# An antibody Fv against heat shock protein 15, mutation by mutation

Our target is heat shock protein 15 from Pseudomonadota: MPSDVEAIRLDKWLWAARFYKTRSLASDAINGGKVHVNGQRTKAAKDIKIGTEITINKNGYTWHIAVTALTGQRRPAKEADLLYQETPESHNKRQHQIQAEREQKELLGFSGIDHKPNKKDRRLIHRFKHS

Our starting binder is an antibody Fv: VH: QVQLQESGPGLVKPSETLSLTCTVSGFSILSSQLHWVRQAPGKGLEWLGVITGSGSTSYNTPFTSRLTISVDTSKNQFSLKLSSVTAADTAVYYCARQSFTSIDHWGQGTLVTVSS VL: EIVLTQSPDFQSVTPKEKVTITCRASQSVIDFLHWYQQKPDQSPKLLIKHATTLESGIPSRFSGSGSGTDFTLTINSLEAEDAATYYCQQHQAGPYTFGQGTKLEIK

Structure prediction before any mutation:
């Protein structure tokens, strides 16, 4: 997705790229230390540009990305990851973690814990991928 | 060691579907944006579209109804399908990798001729 | 859609001369403008990214300048191997358009 601005606030970009459902959630995550820029804590109002490296910790998972496009508009889910490039190491580590957690949940389910995800769990999964 | 190689039929009949595959090596398709670009004989470069390793796409406007780009990460491949072709679709087709915001590696290209 | 217009379409040049190729965008692309070289019967090759940054492995006789709508590729002291067609390309707004190309020939 091509850029339509020269610089943009970090909270707005994270919202545009669908890491968070709202700018307020993005701002809260930044201020809470869940989002680092170039390896360091930062402010929601930090202007970022193409080439900015961002680390995002969300719901126990981590993304290491570099910004490849800037926009002031929230992108459809089908286009959102055109705005950045994730490292292969970041992607692979997250996928291994997801698989390991799935296997742990299946083990706990075999021990008698409820096997069905509740409605809240389904919403969290959806928001994680699309917010 | 980054390599991209186009493959597919060099001749396609009018009204049929042009189908090409790009096989990549030396980099992770999962962390890349991958492009198709074509060049009609004696003409300039024409951008067709882009895909990410997760399957997100963006297409050039004239092609939105005819073009499908897809990815198969298990085979390190991505592909192009262009339906309802005419002689105007005769071109050399390139696959290419975007690194950051520029296209830093190109396949060697494959000529596809649309003829009866 | 952003139209990129290159000038000239064609230029016959003598080795050692300085060559300037321009690319004009129909609207601002900021600095998301890239230059590619395509030698006869070869794939395009990235020369300059983000208007001014030389790609690794590209000779220093190549340089780029400009921002917004007006961009220039310069070849200081042309060499015979620089005979090629040169394209600008923008990454500001989809579709990612190319200029029509500038063909350089060595006389």
């Amino acid at each position: 997705m091509p850029s339509d601005v020269e610089a943009i606030r970090l909270d707005k970009w994270l919202w545009a790229a669908r890491f968070y459902k709202t700018r307020s959630l993005a701002s809260d995550a930044i201020n809470g230390g869940k989002v680092h820029v170039n390896g360091q804590r930062t402010k929601a109002a930090k202007d970022i540009k193409i080439g900015t490296e961002i680390t995002i910790n969300k719901n126990g998972y981590t993304w290491h990305i570099a910004v490849t496009a800037l926009t002031g508009q929230r992108r459809p889910a089908k286009e959102a990851d055109l705005l950045y490039q994730e490292t292969p190491e970041s992607h692979n580590k997250r996928q291994h973690q997801i698989q390991a957690e799935r296997e742990q949940k299946e083990l706990l389910g075999f021990s008698g814990i409820d096997h069905k995800p509740n409605k809240k769990d389904r919403r969290l999964i959806h928001r994680f991928k699309h917010s | 060691q980054v390599q991209l190689q186009e493959s597919g039929p060099g001749l396609v009949k009018p009204s049929e579907t042009l189908s090409l595959t790009c096989t990549v090596s030396g980099f992770s398709i999962l962390s890349s944006q991958l492009h198709w670009v074509r060049q009609a004989p004696g003409k300039g470069l024409e951008w067709l579209g882009v895909i990410t390793g997760s399957g997100s796409t963006s297409y050039n406007t004239p092609f939105t109804s005819r073009l499908t780009i897809s990815v198969d990460t298990s085979k390190n491949q991505f592909s192009l399908k262009l339906s309802s072709v005419t002689a105007a679709d005769t071109a050399v087709y390139y696959c290419a990798r975007q690194s950051f915001t520029s296209i830093d590696h190109w396949g060697q290209g494959t000529l596809v001729t649309v003829s009866s | 859609e952003i139209v990129l217009t290159q000038s000239p379409d064609f230029q016959s040049v003598t080795p050692k001369e300085k060559v300037t190729i321009t690319c004009r965008a129909s609207q601002s692309v900021i600095d998301f403008l890239h230059w590619y070289q395509q030698k006869p019967d070869q794939s395009p090759k990235l020369l300059i990214k983000h208007a001014t940054t030389l790609e690794s492995g590209i000779p220093s006789r190549f340089s780029g300048s400009g921002s917004g709508t007006d961009f220039t590729l310069t070849i200081n002291s042309l060499e015979a191997e620089d005979a090629a067609t040169y394209y600008c390309q923008q990454h500001q707004a989809g579709p990612y358009t190319f200029g029509q190309g500038t063909k350089l020939e060595i006389k």

The site centres on the target's stretch from Lys78 to His91, along with Ala66 to Leu70 and the loop residues Lys49 and Ile50. Binder residues are labelled heavy or light, and numbering runs sequentially along each chain rather than by an antibody scheme. Every structure and every effect on binding here comes from computation, not experiment. We compare each variant with the reference, the best design up to that point.

## Heavy Ser31→Thr

Let's talk about heavy Ser31→Thr, in CDR-H1. It is predicted to help binding. Serine only grazes the target's Gln85, Glu86 and Pro88, whereas threonine rests against Glu86 and His91, probably helped by its extra methyl group. This variant becomes the reference.

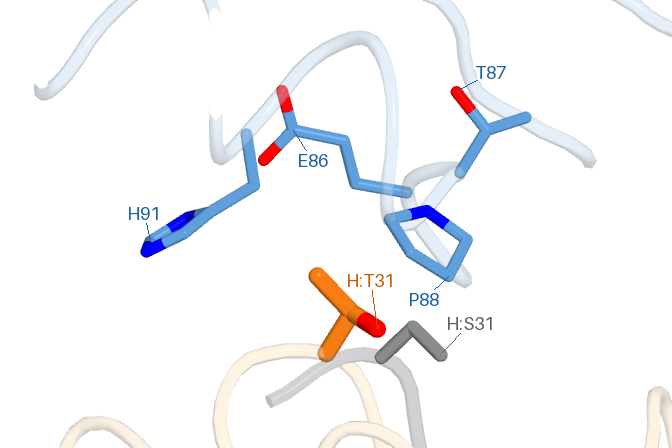
Heavy Ser31→Thr, with the old side chain gray, the new one orange, and target Glu86, Thr87, Pro88 and His91 blue. In every panel, a dashed line is a polar contact in that particular model; the discussion ignores those that don't recur across predictions.

## Light Phe32→Asn

Predicted affinity after light Phe32→Asn improves. In CDR-L1, the phenylalanine ring lies against the target's Ile50, which asparagine hardly reaches. The contacts don't explain the gain, but the mutation carries forward.

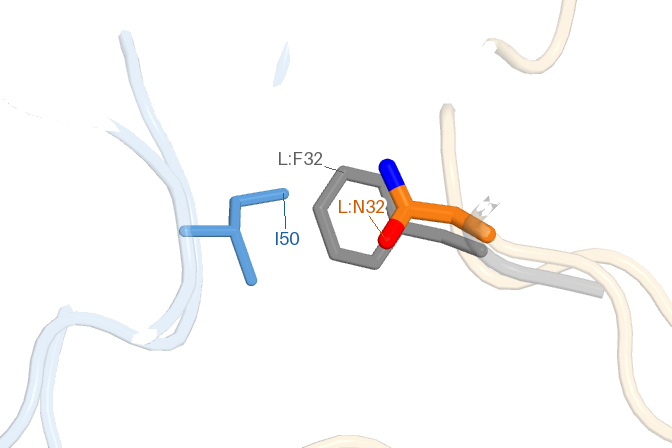
Light Phe32→Asn beside target Ile50.

## Heavy Gln33→Trp

Against the target, heavy Gln33→Trp makes for a worse predicted binder. This CDR-H1 glutamine hydrogen-bonds to the backbone of target Leu82. Tryptophan touches Thr68, Leu82 and Gln85 but loses that bond, and heavy Thr52 stops packing against target Asp81. The large ring may crowd the site.

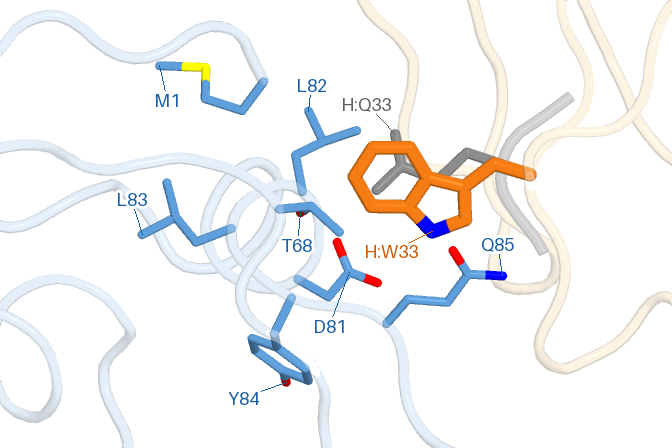
Heavy Gln33→Trp among target Thr68, Asp81, Leu82, Tyr84 and Gln85.

## Light His91→Asn and light Gly94→Arg

Modelled binding by the variant with light His91→Asn and light Gly94→Arg surpasses that of the reference. Both sit in CDR-L3. Light position 91 stays marginal, while the arginine lies along target Leu82 and hydrogen-bonds to its backbone, contacts glycine lacks.

Elsewhere, light Asp31 gains a salt bridge to target Lys49, light Asn32 settles against target Ile50, and heavy Leu30 eases off target His91. Arginine is a plausible contributor, but neither mutation is tested alone. We keep both.

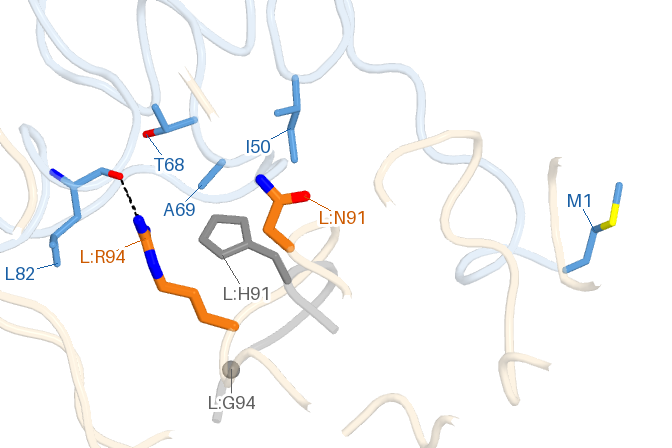
Light His91→Asn and Gly94→Arg with target Ile50, Thr68 and Leu82.

## Light Ile30→Ser

Next we evaluate light Ile30→Ser, which is predicted to bind about as strongly as the reference. This CDR-L1 isoleucine leans on target Glu6, and serine makes no lasting contact, so that touch seems dispensable. The reference stands.

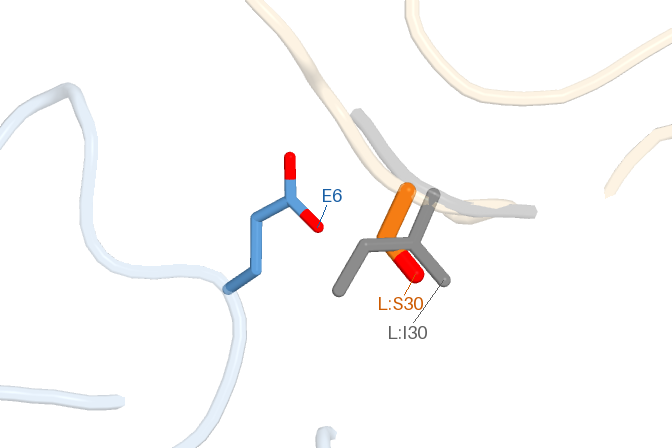
Light Ile30→Ser near target Glu6.

## Light Ile30→Thr

Let's turn to light Ile30→Thr. It leaves predicted binding essentially unchanged. Threonine, branched like isoleucine but more polar, still meets target Glu6. We stay with isoleucine.

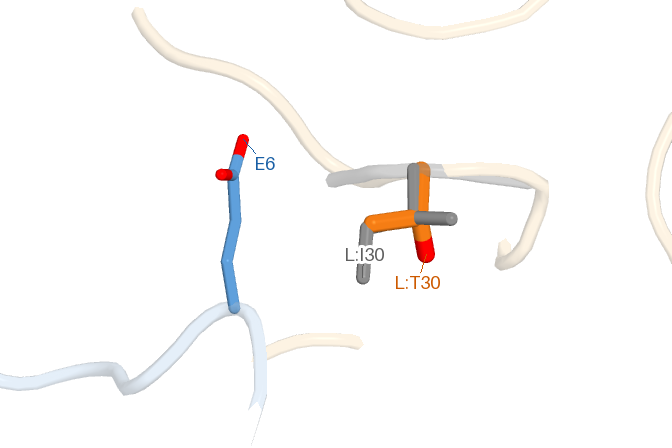
Light Ile30→Thr near target Glu6.

## Heavy Leu30→Ile and heavy Ser54→Asp

Expected affinity after heavy Leu30→Ile with heavy Ser54→Asp falls sharply. In the reference, the leucine brushes target His91 and the CDR-H2 serine hydrogen-bonds to target Asp81. The variant cannot be placed reliably, so its contacts are unknown. Repulsion between the two aspartates is a reasonable suspect, though we can't separate the mutations.

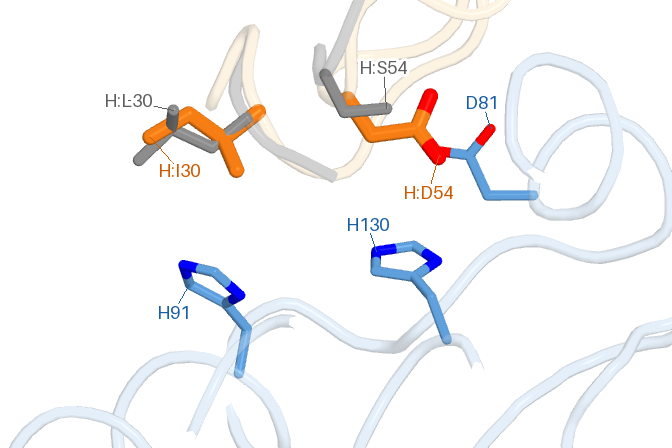
Heavy Leu30→Ile and Ser54→Asp laid onto the reference's pose, with target Asp81, His91 and His130.

## Light Ile30→Val

Light Ile30→Val makes for a much unchanged binder in the prediction. Valine keeps the contact with target Glu6, and light Ser28 joins in. Isoleucine stays, at a position that appears tolerant of smaller side chains.

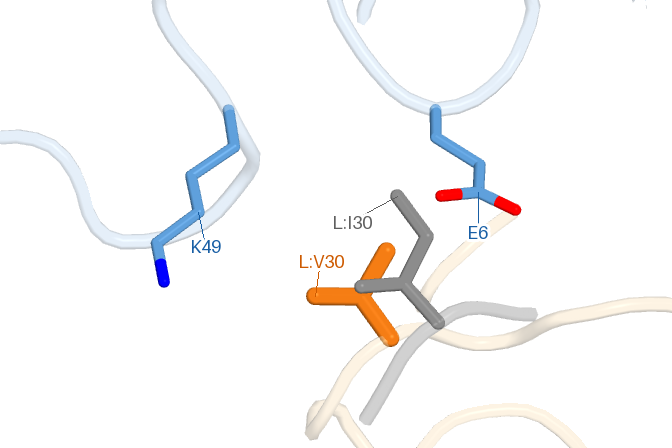
Light Ile30→Val with target Glu6 and Lys49.

## Heavy Gln33→Phe

Computed binding by the heavy Gln33→Phe variant resembles that of the reference. By now, glutamine hydrogen-bonds to target Thr68 and the backbone of Tyr84. Phenylalanine instead packs against both, plus Leu82 and Gln85. Packing may repay the lost bonds when the ring is smaller than tryptophan's, although the two rings were tried on different references. Glutamine remains.

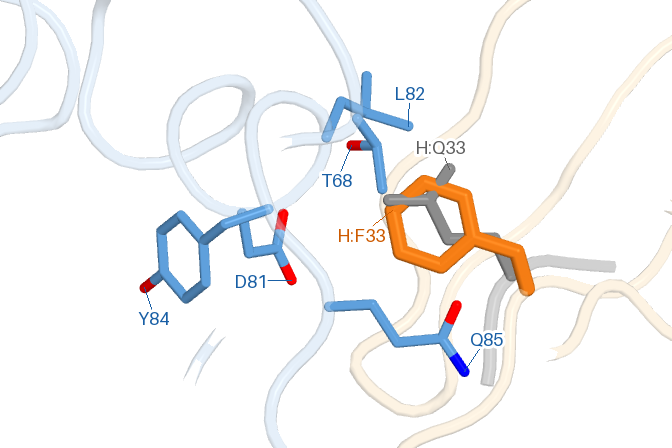
Heavy Gln33→Phe among target Thr68, Leu82, Tyr84 and Gln85.

## Heavy Thr31→Ser

Now we evaluate the reversal, heavy Thr31→Ser, which is predicted to bind far more weakly than the reference. Threonine here touches target Pro88 and His91, and its backbone hydrogen-bonds to Gln85. Serine keeps only His91, and heavy Gln33 trades its bond to target Thr68 for one to the Asp81 backbone. That one methyl group may help seat the whole loop.

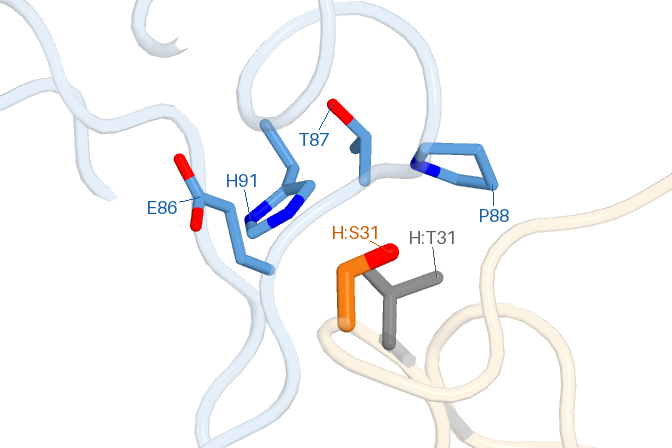
Heavy Thr31→Ser beside target Glu86, Thr87, Pro88 and His91.

## Light Asp31→Tyr

Let's consider light Asp31→Tyr. It hurts predicted binding. Aspartate forms a salt bridge with target Lys49. Tyrosine hydrogen-bonds to that lysine and lies against it, but a neutral side chain apparently doesn't make up for the charge pair.

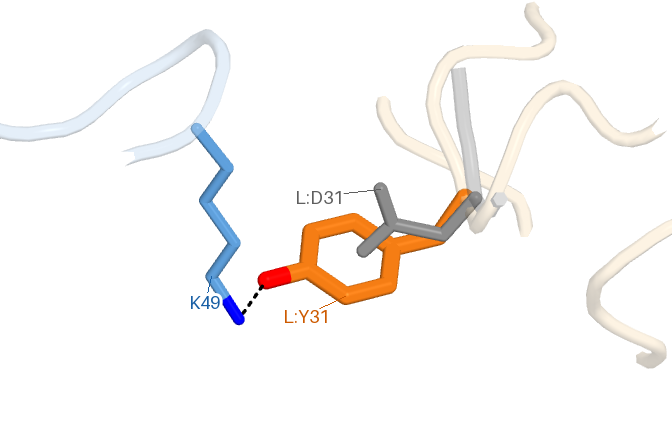
Light Asp31→Tyr beside target Lys49.

## Heavy Ser56→Met

Modelled affinity after heavy Ser56→Met is greatly reduced. This CDR-H2 serine hydrogen-bonds to target Asp81 and the backbone of Lys78. Methionine, with no hydroxyl, only packs against Lys78, Glu79 and Leu82, and heavy Thr52 loses its own bond to target Asp81. The cost probably lies in that disrupted polar network.

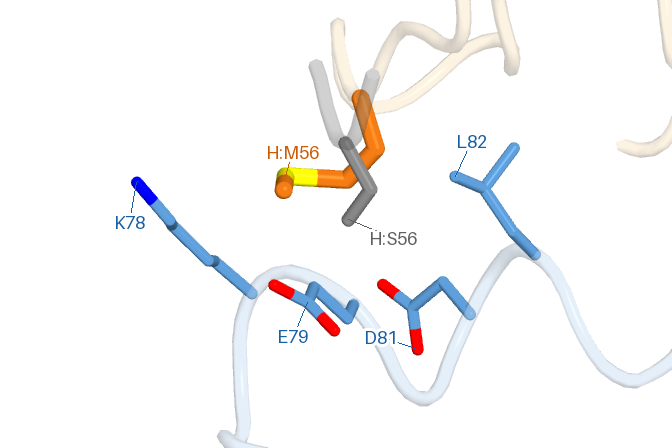
Heavy Ser56→Met with target Lys78, Glu79, Asp81 and Leu82.

## Heavy Phe100→Leu

Against the target, heavy Phe100→Leu makes for a comparable predicted binder. In CDR-H3, phenylalanine touches target Glu53 and Ala66. Leucine keeps Ala66 and makes a backbone hydrogen bond to Gln85, so a ring seems optional. The reference keeps phenylalanine.

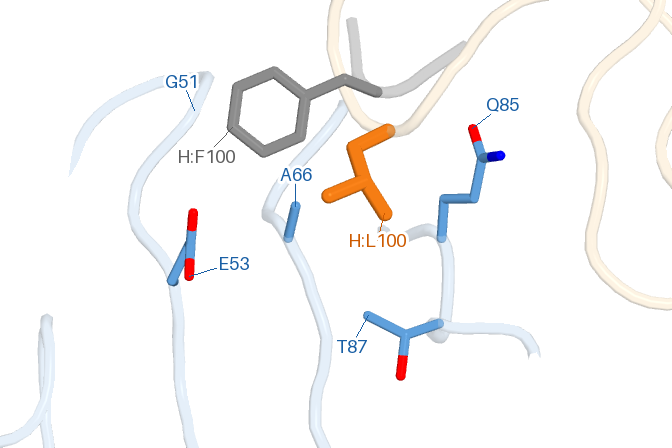
Heavy Phe100→Leu with target Glu53, Ala66 and Gln85.

## Heavy Thr101→Lys and light Asp31→Ser

Predicted binding by the variant with heavy Thr101→Lys and light Asp31→Ser trails the reference by a wide margin. The CDR-H3 threonine rests on target Ile50; lysine instead reaches Ala66, the Gly51 backbone and Glu53, with which it forms a salt bridge. Meanwhile, serine gives up the bridge to target Lys49. That loss echoes the tyrosine variant, but either mutation could be responsible.

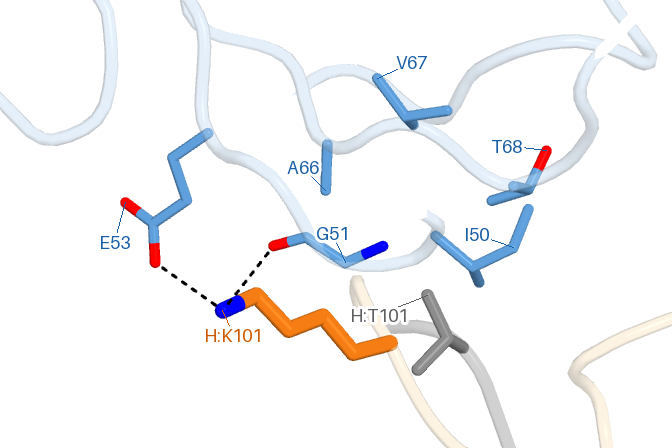
Heavy Thr101→Lys with target Ile50, Gly51, Glu53 and Ala66.

## Heavy Ser56→Pro and light Asn91→Leu

We evaluate heavy Ser56→Pro together with light Asn91→Leu, and expect much weaker binding. Proline touches target Lys78 and Leu82 but makes neither of serine's hydrogen bonds. Heavy Thr52 also lets go of target Asp81, and heavy Thr31 of target Pro88. Light position 91 remains peripheral. The parallel with methionine points to the heavy mutation, without isolating it.

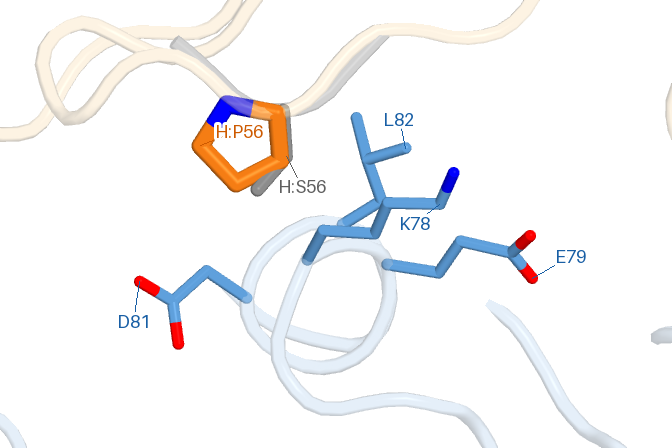
Heavy Ser56→Pro with target Lys78, Glu79, Asp81 and Leu82.

## Heavy Gln98→Phe

Let's look at heavy Gln98→Phe, in CDR-H3. It helps predicted binding. Glutamine's backbone hydrogen bond to target Gln85 gives way to a ring against Thr68. Heavy Gln33 now packs there too, and heavy Phe100 meets target Gln85. This closer fit seems to outweigh heavy Thr101 leaving target Ile50 and light Ile30 leaving target Glu6. The variant becomes the reference.

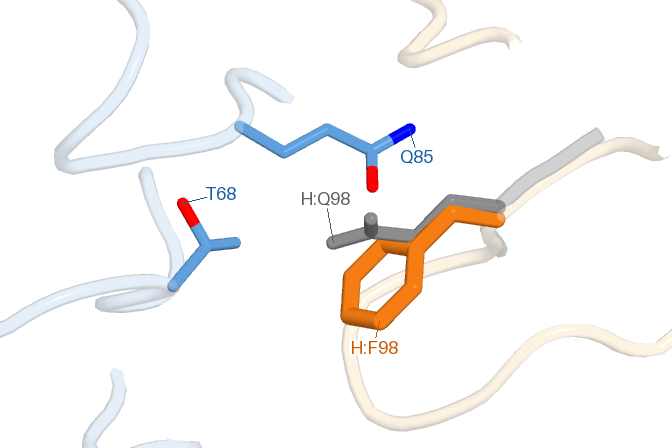
Heavy Gln98→Phe with target Thr68 and Gln85.

## Heavy Ser99→Pro

Computed affinity after heavy Ser99→Pro drops. Serine only skims target Gln85, and proline has no stable contact. Its neighbours suffer, however: heavy Phe98 leaves target Thr68, and heavy Phe100 loses its backbone bond to target Gln85. Proline's constrained backbone probably reshapes CDR-H3, and serine stays.

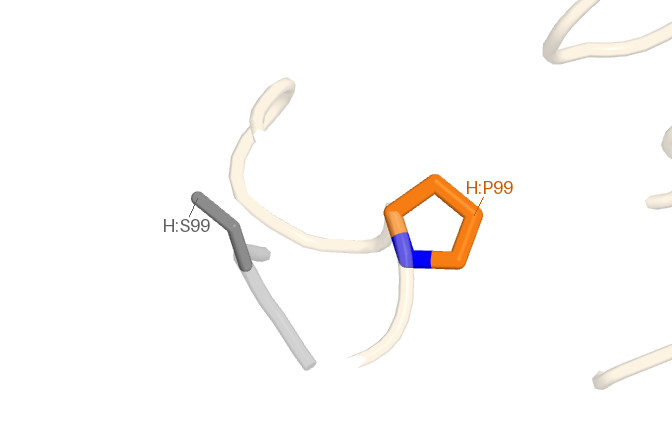
Heavy Ser99→Pro, with the old binder laid onto the new pose and no target residue close enough to draw.

## What this target wants from a binder

The best design overall carries heavy Ser31→Thr and Gln98→Phe with light Phe32→Asn, His91→Asn and Gly94→Arg. It is predicted to bind far better than the start, with a confidently modelled interface.

Here is its sequence: VH: QVQLQESGPGLVKPSETLSLTCTVSGFSILTSQLHWVRQAPGKGLEWLGVITGSGSTSYNTPFTSRLTISVDTSKNQFSLKLSSVTAADTAVYYCARFSFTSIDHWGQGTLVTVSS VL: EIVLTQSPDFQSVTPKEKVTITCRASQSVIDNLHWYQQKPDQSPKLLIKHATTLESGIPSRFSGSGSGTDFTLTINSLEAEDAATYYCQQNQARPYTFGQGTKLEIK

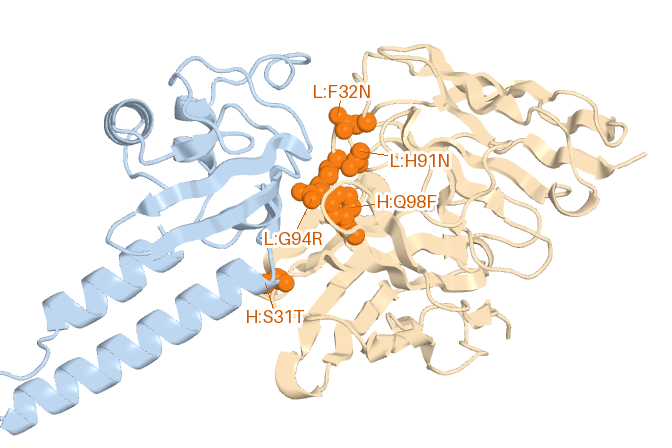
The final complex, with the target pale blue, the binder pale orange, and side chains that differ from the start as orange spheres.

The predictions favor small hydroxyl side chains at heavy 52, 54 and 56, all hydrogen-bonding to target Asp81. They favor threonine at heavy 31 beside target His91, phenylalanine at heavy 98 against target Thr68, and aspartate at light 31 opposite target Lys49. Asparagine is preferred to phenylalanine at light 32, and light Arg94, which reaches target Leu82, is supported as a pair with light Asn91.

There is some latitude: heavy 33 accepts glutamine or phenylalanine, heavy 100 phenylalanine or leucine, and light 30 several smaller residues. The predictions argue against tryptophan at heavy 33, proline at heavy 99, removing the charge at light 31, and disturbing the hydroxyls around target Asp81.